User: The target is ADP-ribose pyrophosphatase from Paenibacillus: MIKEEQPHKYHVLARGVILTDNHLLVAHCIGMDNTFLPGGHVEFHESIRTSLYREINEELGLISEVGPYIGAVEAEHEDEGTYHQEINHIFITKLENADYRKNPESKESHLEFYWIPINEMDRHNLLPQPMRKIIENYINDVEGPFFESTFEEV

The starting antibody Fv is: VH: EVKLEESGGGLVQAGGSMKLSCVASGFTFSDYLMNWVRQSPEKGLEWVAEIWRERSNYATHYAESVKGRFSISRDDSRSTVYLQMNNLRAEDTGIYYCTRMHPLGKNGEDYWGQGTSVTVSS VL: DIVLTQSPASLAVSPGQRATISCRPSESVSSDEIYFMNWFQQKPGQPPKLLIYAASKLESGVPARFTGSGSGTDFSLNIHPMEEDDIAMYFCQQSKLVHRTFGGGTKLEIK

Predicted starting complex, target first:
């Protein structure tokens, strides 16, 4: 519950599930203890798919294919006294010539990217945590689209 | 007591080669991205090369002006970063600083060595 | 490459007064409300020293008379009150890209 007068922000994010040979590409802010899916904020005047394509190009210098939408994860967190609520729109995304034995090189100084085995999402602290369920459902051929939330449902 | 000590600079003729070393202490060296940054009166401060940590397969990055000629490497067991410089040109003349990237990556270089001077004569 | 245009090239300020240095990147160095602008101080015969990171946050041990501000393509470093110890070169730096770039520097002197 947001307390009155606490700073707060709402984020719309595009995220790519990039898979090859049972490995998932994750992003990591250097100095933090969690991982997350490649992508970022949706910009005004830009579709969600275009935002994901652009973010991957900016972060990795790579051309991607943004494929099927598989669902969304809503989440919340607090950072330095500011309350954040977000919606992550998730797409299957392909990188040309992906090889899990070679981590992509980052174009951005604060981000590193690496492949993790699909069964190690917990070990690598992939957040928001409900993201792990969506990815598991997809790879196990569960029919989508999926919606997950960090909030308790009524 | 973060300390970065460069060595290996000096005078070299154009087309020659030189290897710089930087010994680090006072921090867990293997956790940090490491850099070389150079300074000259004509070009000011110029980032030269960066080497990432083991998690990123020790990925290396170079300024366009040195790509193909310079090679950065590190030895985590000796807390040392190196810069191999080949086919040196007059414009490579300057003071070369070994630098540590801030723990949060995005915040630039939080510690700099004293620098080692490189002079490339023609 | 992101080019940083720093101004003025030289500035003389009386003690106790305010010094203001501008840095203008050729493209935005802010992303997702993260600011990739850093400021360095370099005294004669010394290496550069980090003063301010993330546009406005002071590095440990830096006096509060230094303040940074700005976003996008327009950043500034402010020193108030100016002290004799602040005589130095000042450089801005973008760290958004792995290929980092610096401004041309501003020489700050006592008037």
């Amino acid at each position: 519950m947001i307390k009155e007068e606490q700073p707060h922000k709402y984020h719309v994010l595009a995220r790519g599930v990039i898979l090859t040979d049972n490995h998932l590409l994750v992003a990591h802010c250097i100095g933090m203890d969690n991982t997350f899916l490649p992508g970022g904020h949706v910009e005004f005047h830009e579709s969600i798919r275009t935002s994901l394509y652009r973010e991957i190009n900016e972060e990795l210098g790579l051309i991607s294919e943004v494929g099927p939408y598989i669902g969304a994860v809503e989440a919340e967190h607090e950072d330095e006294g500011t309350y954040h609520q977000e919606i992550n729109h998730i797409f299957i995304t392909k990188l040309e010539n992906a090889d899990y034995r070679k981590n992509p090189e980052s174009k951005e100084s604060h981000l590193e990217f690496y492949w993790i085995p699909i069964n190690e999402m917990d070990r690598h602290n992939l957040l928001p945590q409900p993201m792990r369920k969506i990815i598991e459902n997809y790879i196990n051929d569960v029919e989508g689209p999926f919606f997950e939330s960090t909030f308790e449902e009524v | 007591e973060v300390k970065l000590e460069e060595s290996g600079g000096g005078l070299v003729q154009a087309g020659g080669s030189m290897k710089l070393s930087c010994v680090a202490s006072g921090f867990t060296f293997s956790d940090y991205l490491m850099n070389w940054v150079r300074q000259s009166p004509e070009k000011g401060l110029e980032w030269v090369a960066e080497i990432w940590r083991e998690r990123s397969n020790y990925a290396t990055h170079y300024a366009e002006s040195v790509k193909g000629r310079f090679s950065i490497s590190r030895d985590d067991s000796r807390s040392t970063v190196y810069l191999q410089m080949n086919n040196l040109r007059a414009e490579d003349t300057g003071i070369y600083y070994c630098t540590r990237m801030h723990p949060l990556g995005k915040n630039g270089e939080d510690y700099w060595g004293q620098g080692t001077s490189v002079t490339v004569s023609s | 490459d992101i080019v940083l245009t720093q101004s003025p090239a030289s500035l003389a300020v009386s003690p106790g007064q305010r010094a203001t240095i501008s840095c203008r990147p050729s493209e935005s160095v802010s992303s997702d409300e993260i600011y990739f602008m850093n400021w360095f101080q370099q005294k004669p015969g010394q290496p550069p020293k980090l003063l301010i990171y993330a546009a406005s946050k002071l590095e440990s041990g830096v006096p509060a008379r230094f303040t940074g501000s700005g976003s996008g393509t327009d950043f500034s470093l402010n020193i108030h009150p100016m002290e004799e110890d602040d005589i130095a070169m000042y450089f801005c730096q973008q760290s958004k890209l792995v290929h980092r770039t610096f401004g041309g520097g501003t020489k700050l002197e006592i008037k």

Where do they meet?

Advisor: Mainly at the target's 103–114 stretch and around its I30, with the light chain also reaching target K9, H41 and E80. Numbering is sequential along each chain. All structures and outcomes here are computed, not measured.

User: Light D32 in CDR-L1 hydrogen-bonds to target H41, near acidic E43 and E55, while light R100 grazes target S109. What about D32L with R100H?

Advisor: That mutant ranks worse than the reference, currently the starting design. No reliable pose emerges, though leucine cannot supply aspartate's hydrogen bond.

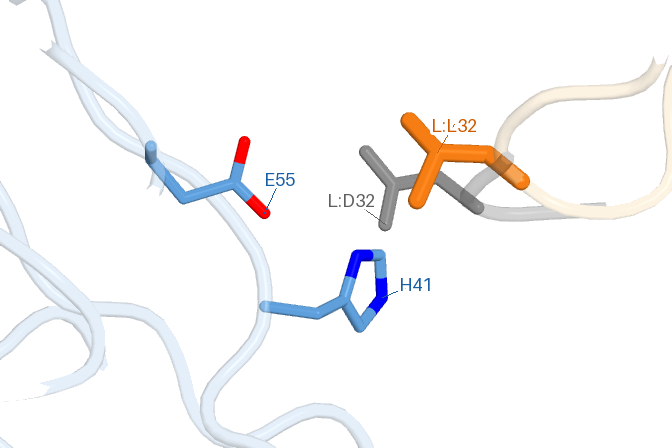
Light D32L beside target H41 and E55, with old side chains gray, new ones orange and target residues blue. Only one of the repeated predictions is pictured each time, with dashes for its possible hydrogen bonds; only those that persist from model to model count as bonds in the text.

User: Heavy R55A with L104Y? R55 in CDR-H2 bonds to target H28, N103 and E112 and rests on Y114. L104 in CDR-H3 lies against target G31.

Advisor: It scores below the reference. Its placement is uncertain, so neither swap can be singled out.

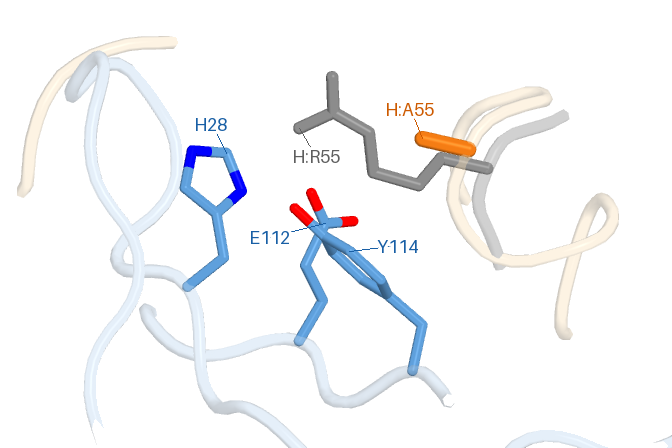
Heavy R55A with target H28, E112 and Y114.

User: And heavy A59L, L104F and G105N? Besides L104's contact, A59 brushes target E105, and G105 skims target I30, S109 and H110.

Advisor: Predicted binding is far weaker, with no dependable pose. All three side chains grow, so crowding is possible.

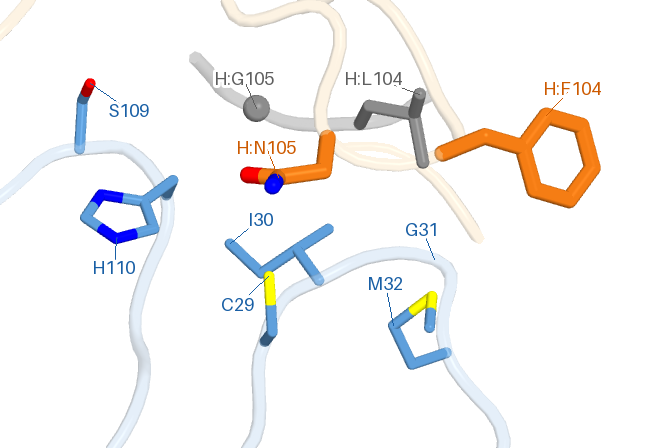
Heavy L104F and G105N near target C29–M32, S109 and H110.

User: Heavy W52 sits against target I30, S106, L111 and E112, and light F36 against target H110. What do W52Y and F36L do?

Advisor: They rank far worse. The model cannot settle on a pose, but shrinking both aromatics may cost packing.

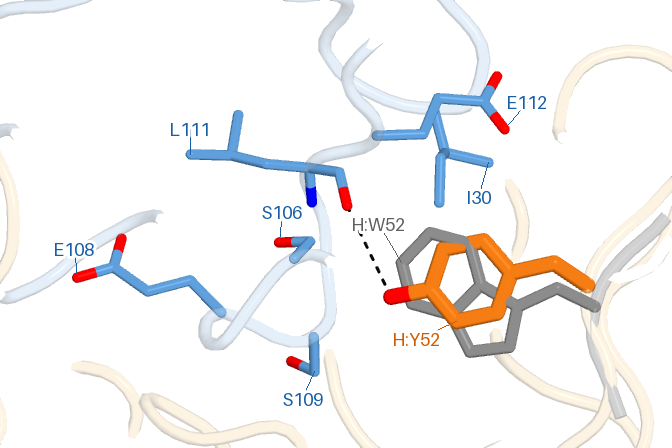
Heavy W52Y among target I30, S106, E108, S109, L111 and E112.

User: What about heavy R55K with light D32K, changing the partners of target E112 and H41?

Advisor: A weaker binder is expected. Lysine keeps R55's charge and reverses D32's, but without a trustworthy pose the cause stays open.

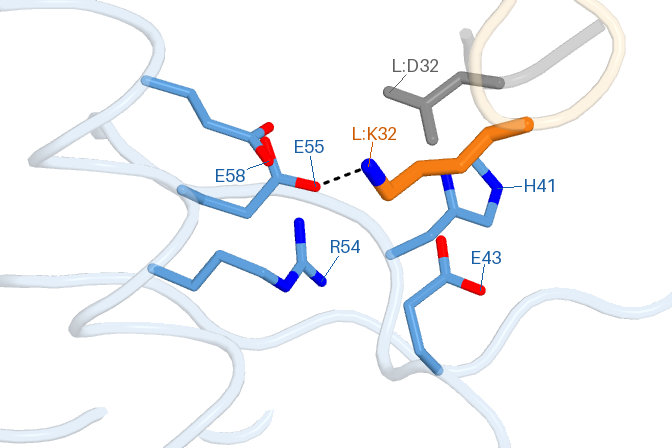
Light D32K near target H41, E43, R54, E55 and E58.

User: Heavy W52R with N57D? That replaces the tryptophan against target L111 and an asparagine grazing target R101, K102 and N103.

Advisor: This mutant ranks far better and becomes the reference. Heavy R52 hydrogen-bonds to the backbone of target S109 and L111, and heavy D57 to target N103, while heavy R55 loses its bonds to target H28 and E112. Arginine suits exposed backbone carbonyls, which may explain the gain, though D57 could contribute too.

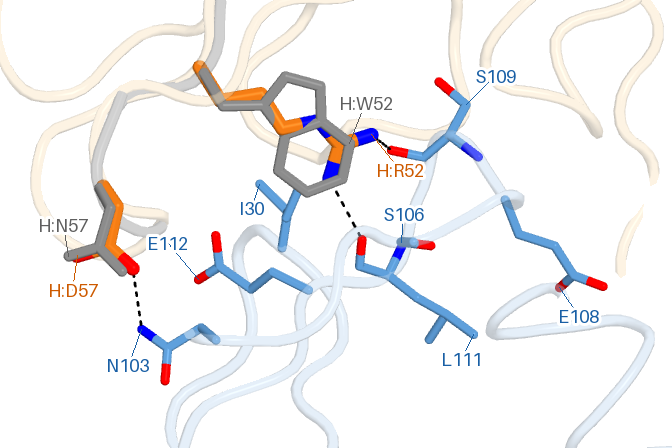
Heavy W52R and N57D with target I30, N103, S106, E108, S109, L111 and E112.

User: In CDR-L3, light V98 touches target K107 and E108, with a backbone bond to K107, and light R100 now hydrogen-bonds to target S109. How do V98L and R100S fare?

Advisor: They score far below the reference. L98 retains only packing against K107, S100 makes no lasting contact, and heavy D57 releases target N103. The lost hydrogen bonds probably matter.

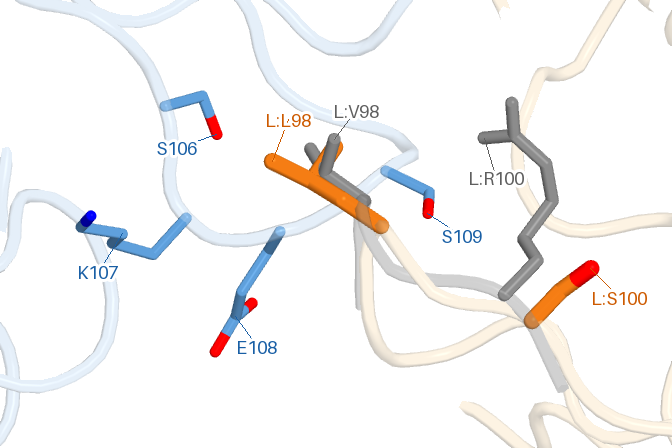
Light V98L and R100S beside target S106–S109.

User: Heavy R55 rests on target Y114, heavy S56 bonds to target E112, and light D32 to target H41. What of R55D, S56D and D32P?

Advisor: The mutant is predicted to bind far more weakly. Its pose is unresolved, but added acids near E112 could repel it.

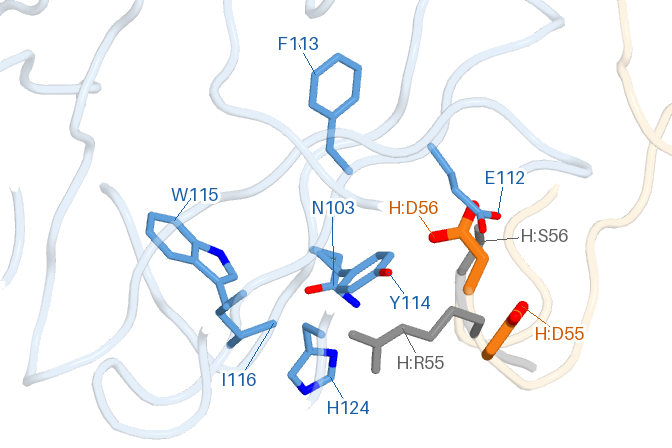
Heavy R55D and S56D, laid onto the reference pose, near target N103, E112–I116 and H124.

User: Heavy S56V with M101F? S56 has that bond to target E112, and M101 in CDR-H3 just reaches target S109.

Advisor: The pair ranks better and is carried forward. V56 lies against E112 and F101 against S109. Heavy P103 and L104 gain contact with target I30 and M32 respectively, while heavy K106 leaves target H110. Added packing plausibly outweighs serine's hydrogen bond.

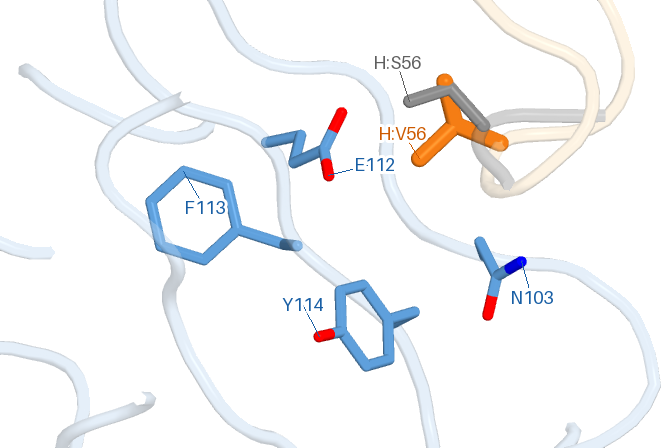
Heavy S56V with target N103 and E112–Y114.

User: Next, heavy Y32H, R55I and V56S. Y32 has no stable contact, R55 touches target N103, Y114 and W115, and V56 covers target E112.

Advisor: These score below the reference. Heavy H32 stays uninvolved, I55 keeps N103 and Y114 but loses W115, and S56 hardly reaches E112. CDR-H3 contacts also shift. Losing valine's packing is one possible cause.

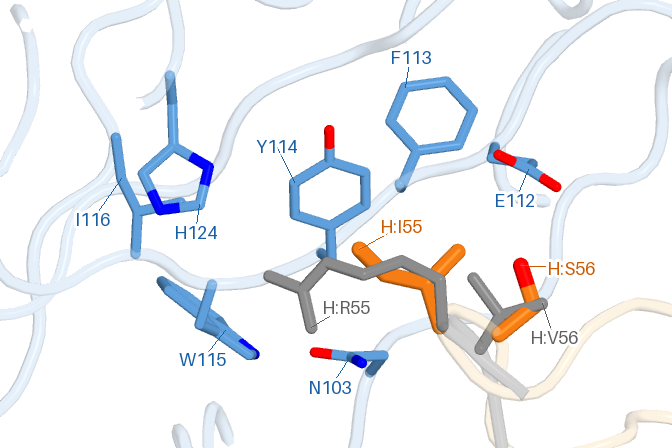
Heavy R55I and V56S near target N103, E112–I116 and H124.

User: And heavy D57G and L104F with light F36V? D57 bonds to target N103, L104 touches target G31 and M32, and F36 meets target H110.

Advisor: This is expected to be a weaker binder. F104 keeps leucine's partners, but G57 and V36 lose theirs. New contacts elsewhere, including heavy R55's restored salt bridge to target E112, apparently do not compensate.

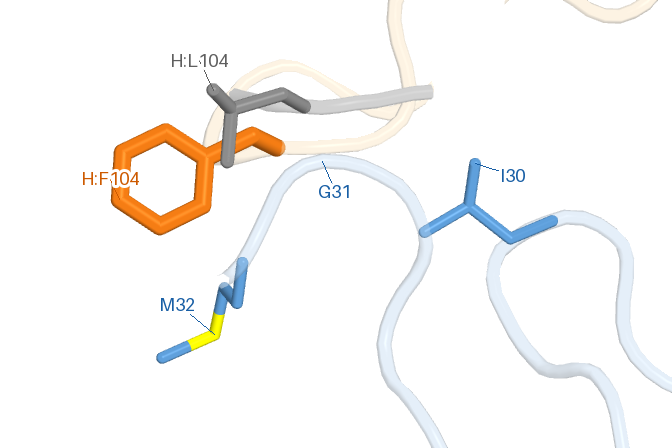
Heavy L104F against target I30, G31 and M32.

User: What about heavy L33N, R55I and P103T? L33 and P103 both touch target I30, and R55 still meets target N103, Y114 and W115.

Advisor: Tighter binding is predicted, making this the reference. N33 only grazes I30, T103 keeps that contact, and I55 holds Y114 and the backbone bond to N103. Light S31 gains a hydrogen bond to target E108 and light E33 meets target H41, while heavy F101 and L104 lose packing. R55I also appears in a losing mutant, so the contacts do not clearly assign credit.

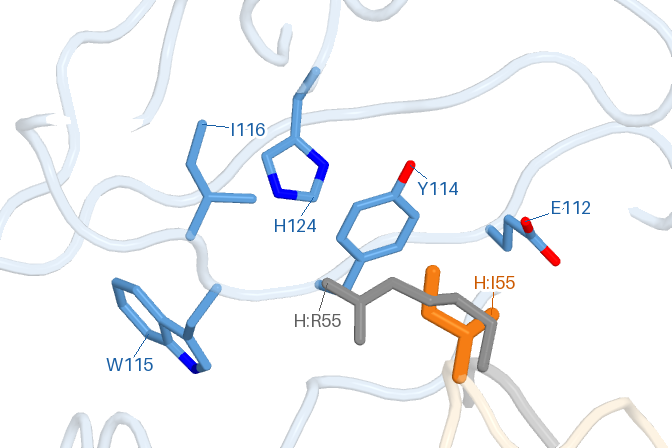
Heavy R55I near target E112, Y114–I116 and H124.

User: Heavy L104Y with light V98L? L104 now skims target C29, I30 and M32, and V98 still holds target K107 and E108.

Advisor: It ranks far worse. Y104 gains a backbone bond to I30 and packs against M32. L98 keeps its backbone bond but loses its packing, and light S31 releases target E108. Both V98L mutants lose E108 contact there, suggesting leucine fits this loop poorly.

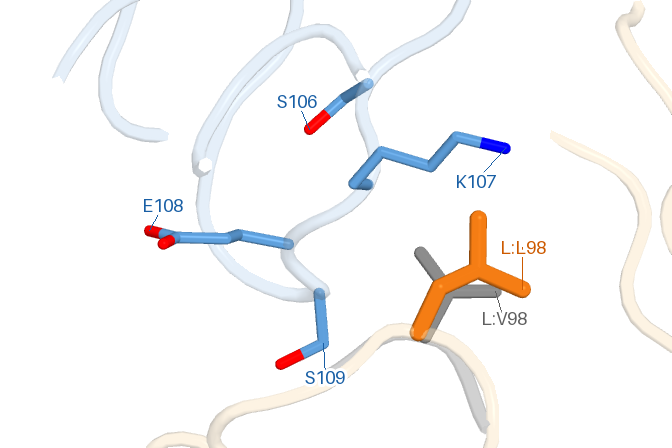
Light V98L beside target S106–S109.

User: Heavy V56 lies against target E112 and Y114, and light S31 bonds to target E108. What do V56D and S31N give?

Advisor: A mutant scoring far below the reference. D56 puts negative charge beside E112, N31 merely brushes target H41, and heavy D57 and H61 lose their bonds to target N103 and E105. Repulsion is a likely contributor.

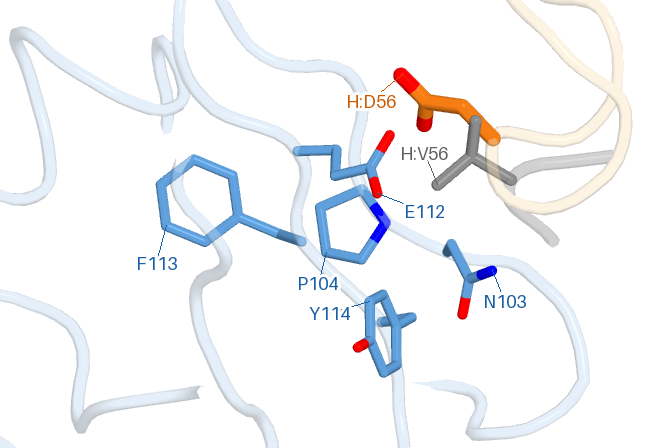
Heavy V56D near target N103, P104 and E112–Y114.

User: Which design is best overall?

Advisor: The one carrying heavy L33N, W52R, R55I, S56V, N57D, M101F and P103T, with the light chain unchanged. It ranks far better than the start, with a confidently modelled interface: VH: EVKLEESGGGLVQAGGSMKLSCVASGFTFSDYNMNWVRQSPEKGLEWVAEIRREIVDYATHYAESVKGRFSISRDDSRSTVYLQMNNLRAEDTGIYYCTRFHTLGKNGEDYWGQGTSVTVSS VL: DIVLTQSPASLAVSPGQRATISCRPSESVSSDEIYFMNWFQQKPGQPPKLLIYAASKLESGVPARFTGSGSGTDFSLNIHPMEEDDIAMYFCQQSKLVHRTFGGGTKLEIK

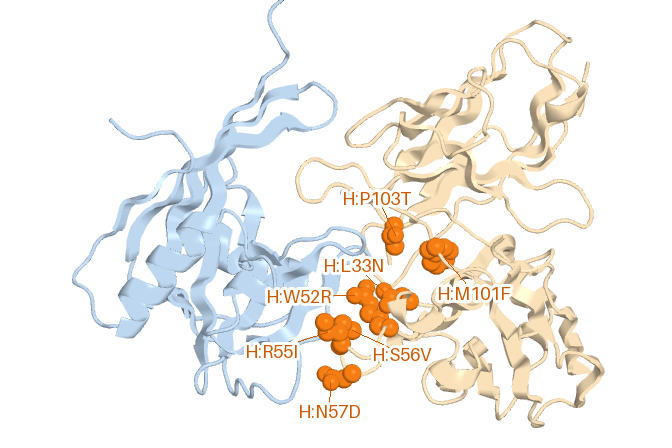
The final complex, target pale blue and binder pale orange, with changed side chains as orange spheres.

User: So what does this target want?

Advisor: The predictions favor gripping its 103–114 stretch from both chains. On the heavy chain, that means R52 bonding to the backbone of target E108, S109 and L111, R53 pairing with target E112, branched hydrophobics at 55 and 56 against target Y114, and polar D57 and H61 bonding to target N103 and E105.

On the light chain, they favor compact V98 against target K107 and E108, backbone bonds from S95 and K96 to target S109, aromatic F36 on target H110, small polar S31 at target E108, and K57 opposite target E80.

They disfavor acid at heavy 56, leucine at light 98, aromatics at heavy 104, and replacing light D32 or F36. Every mutant combines swaps, so each preference remains an inference.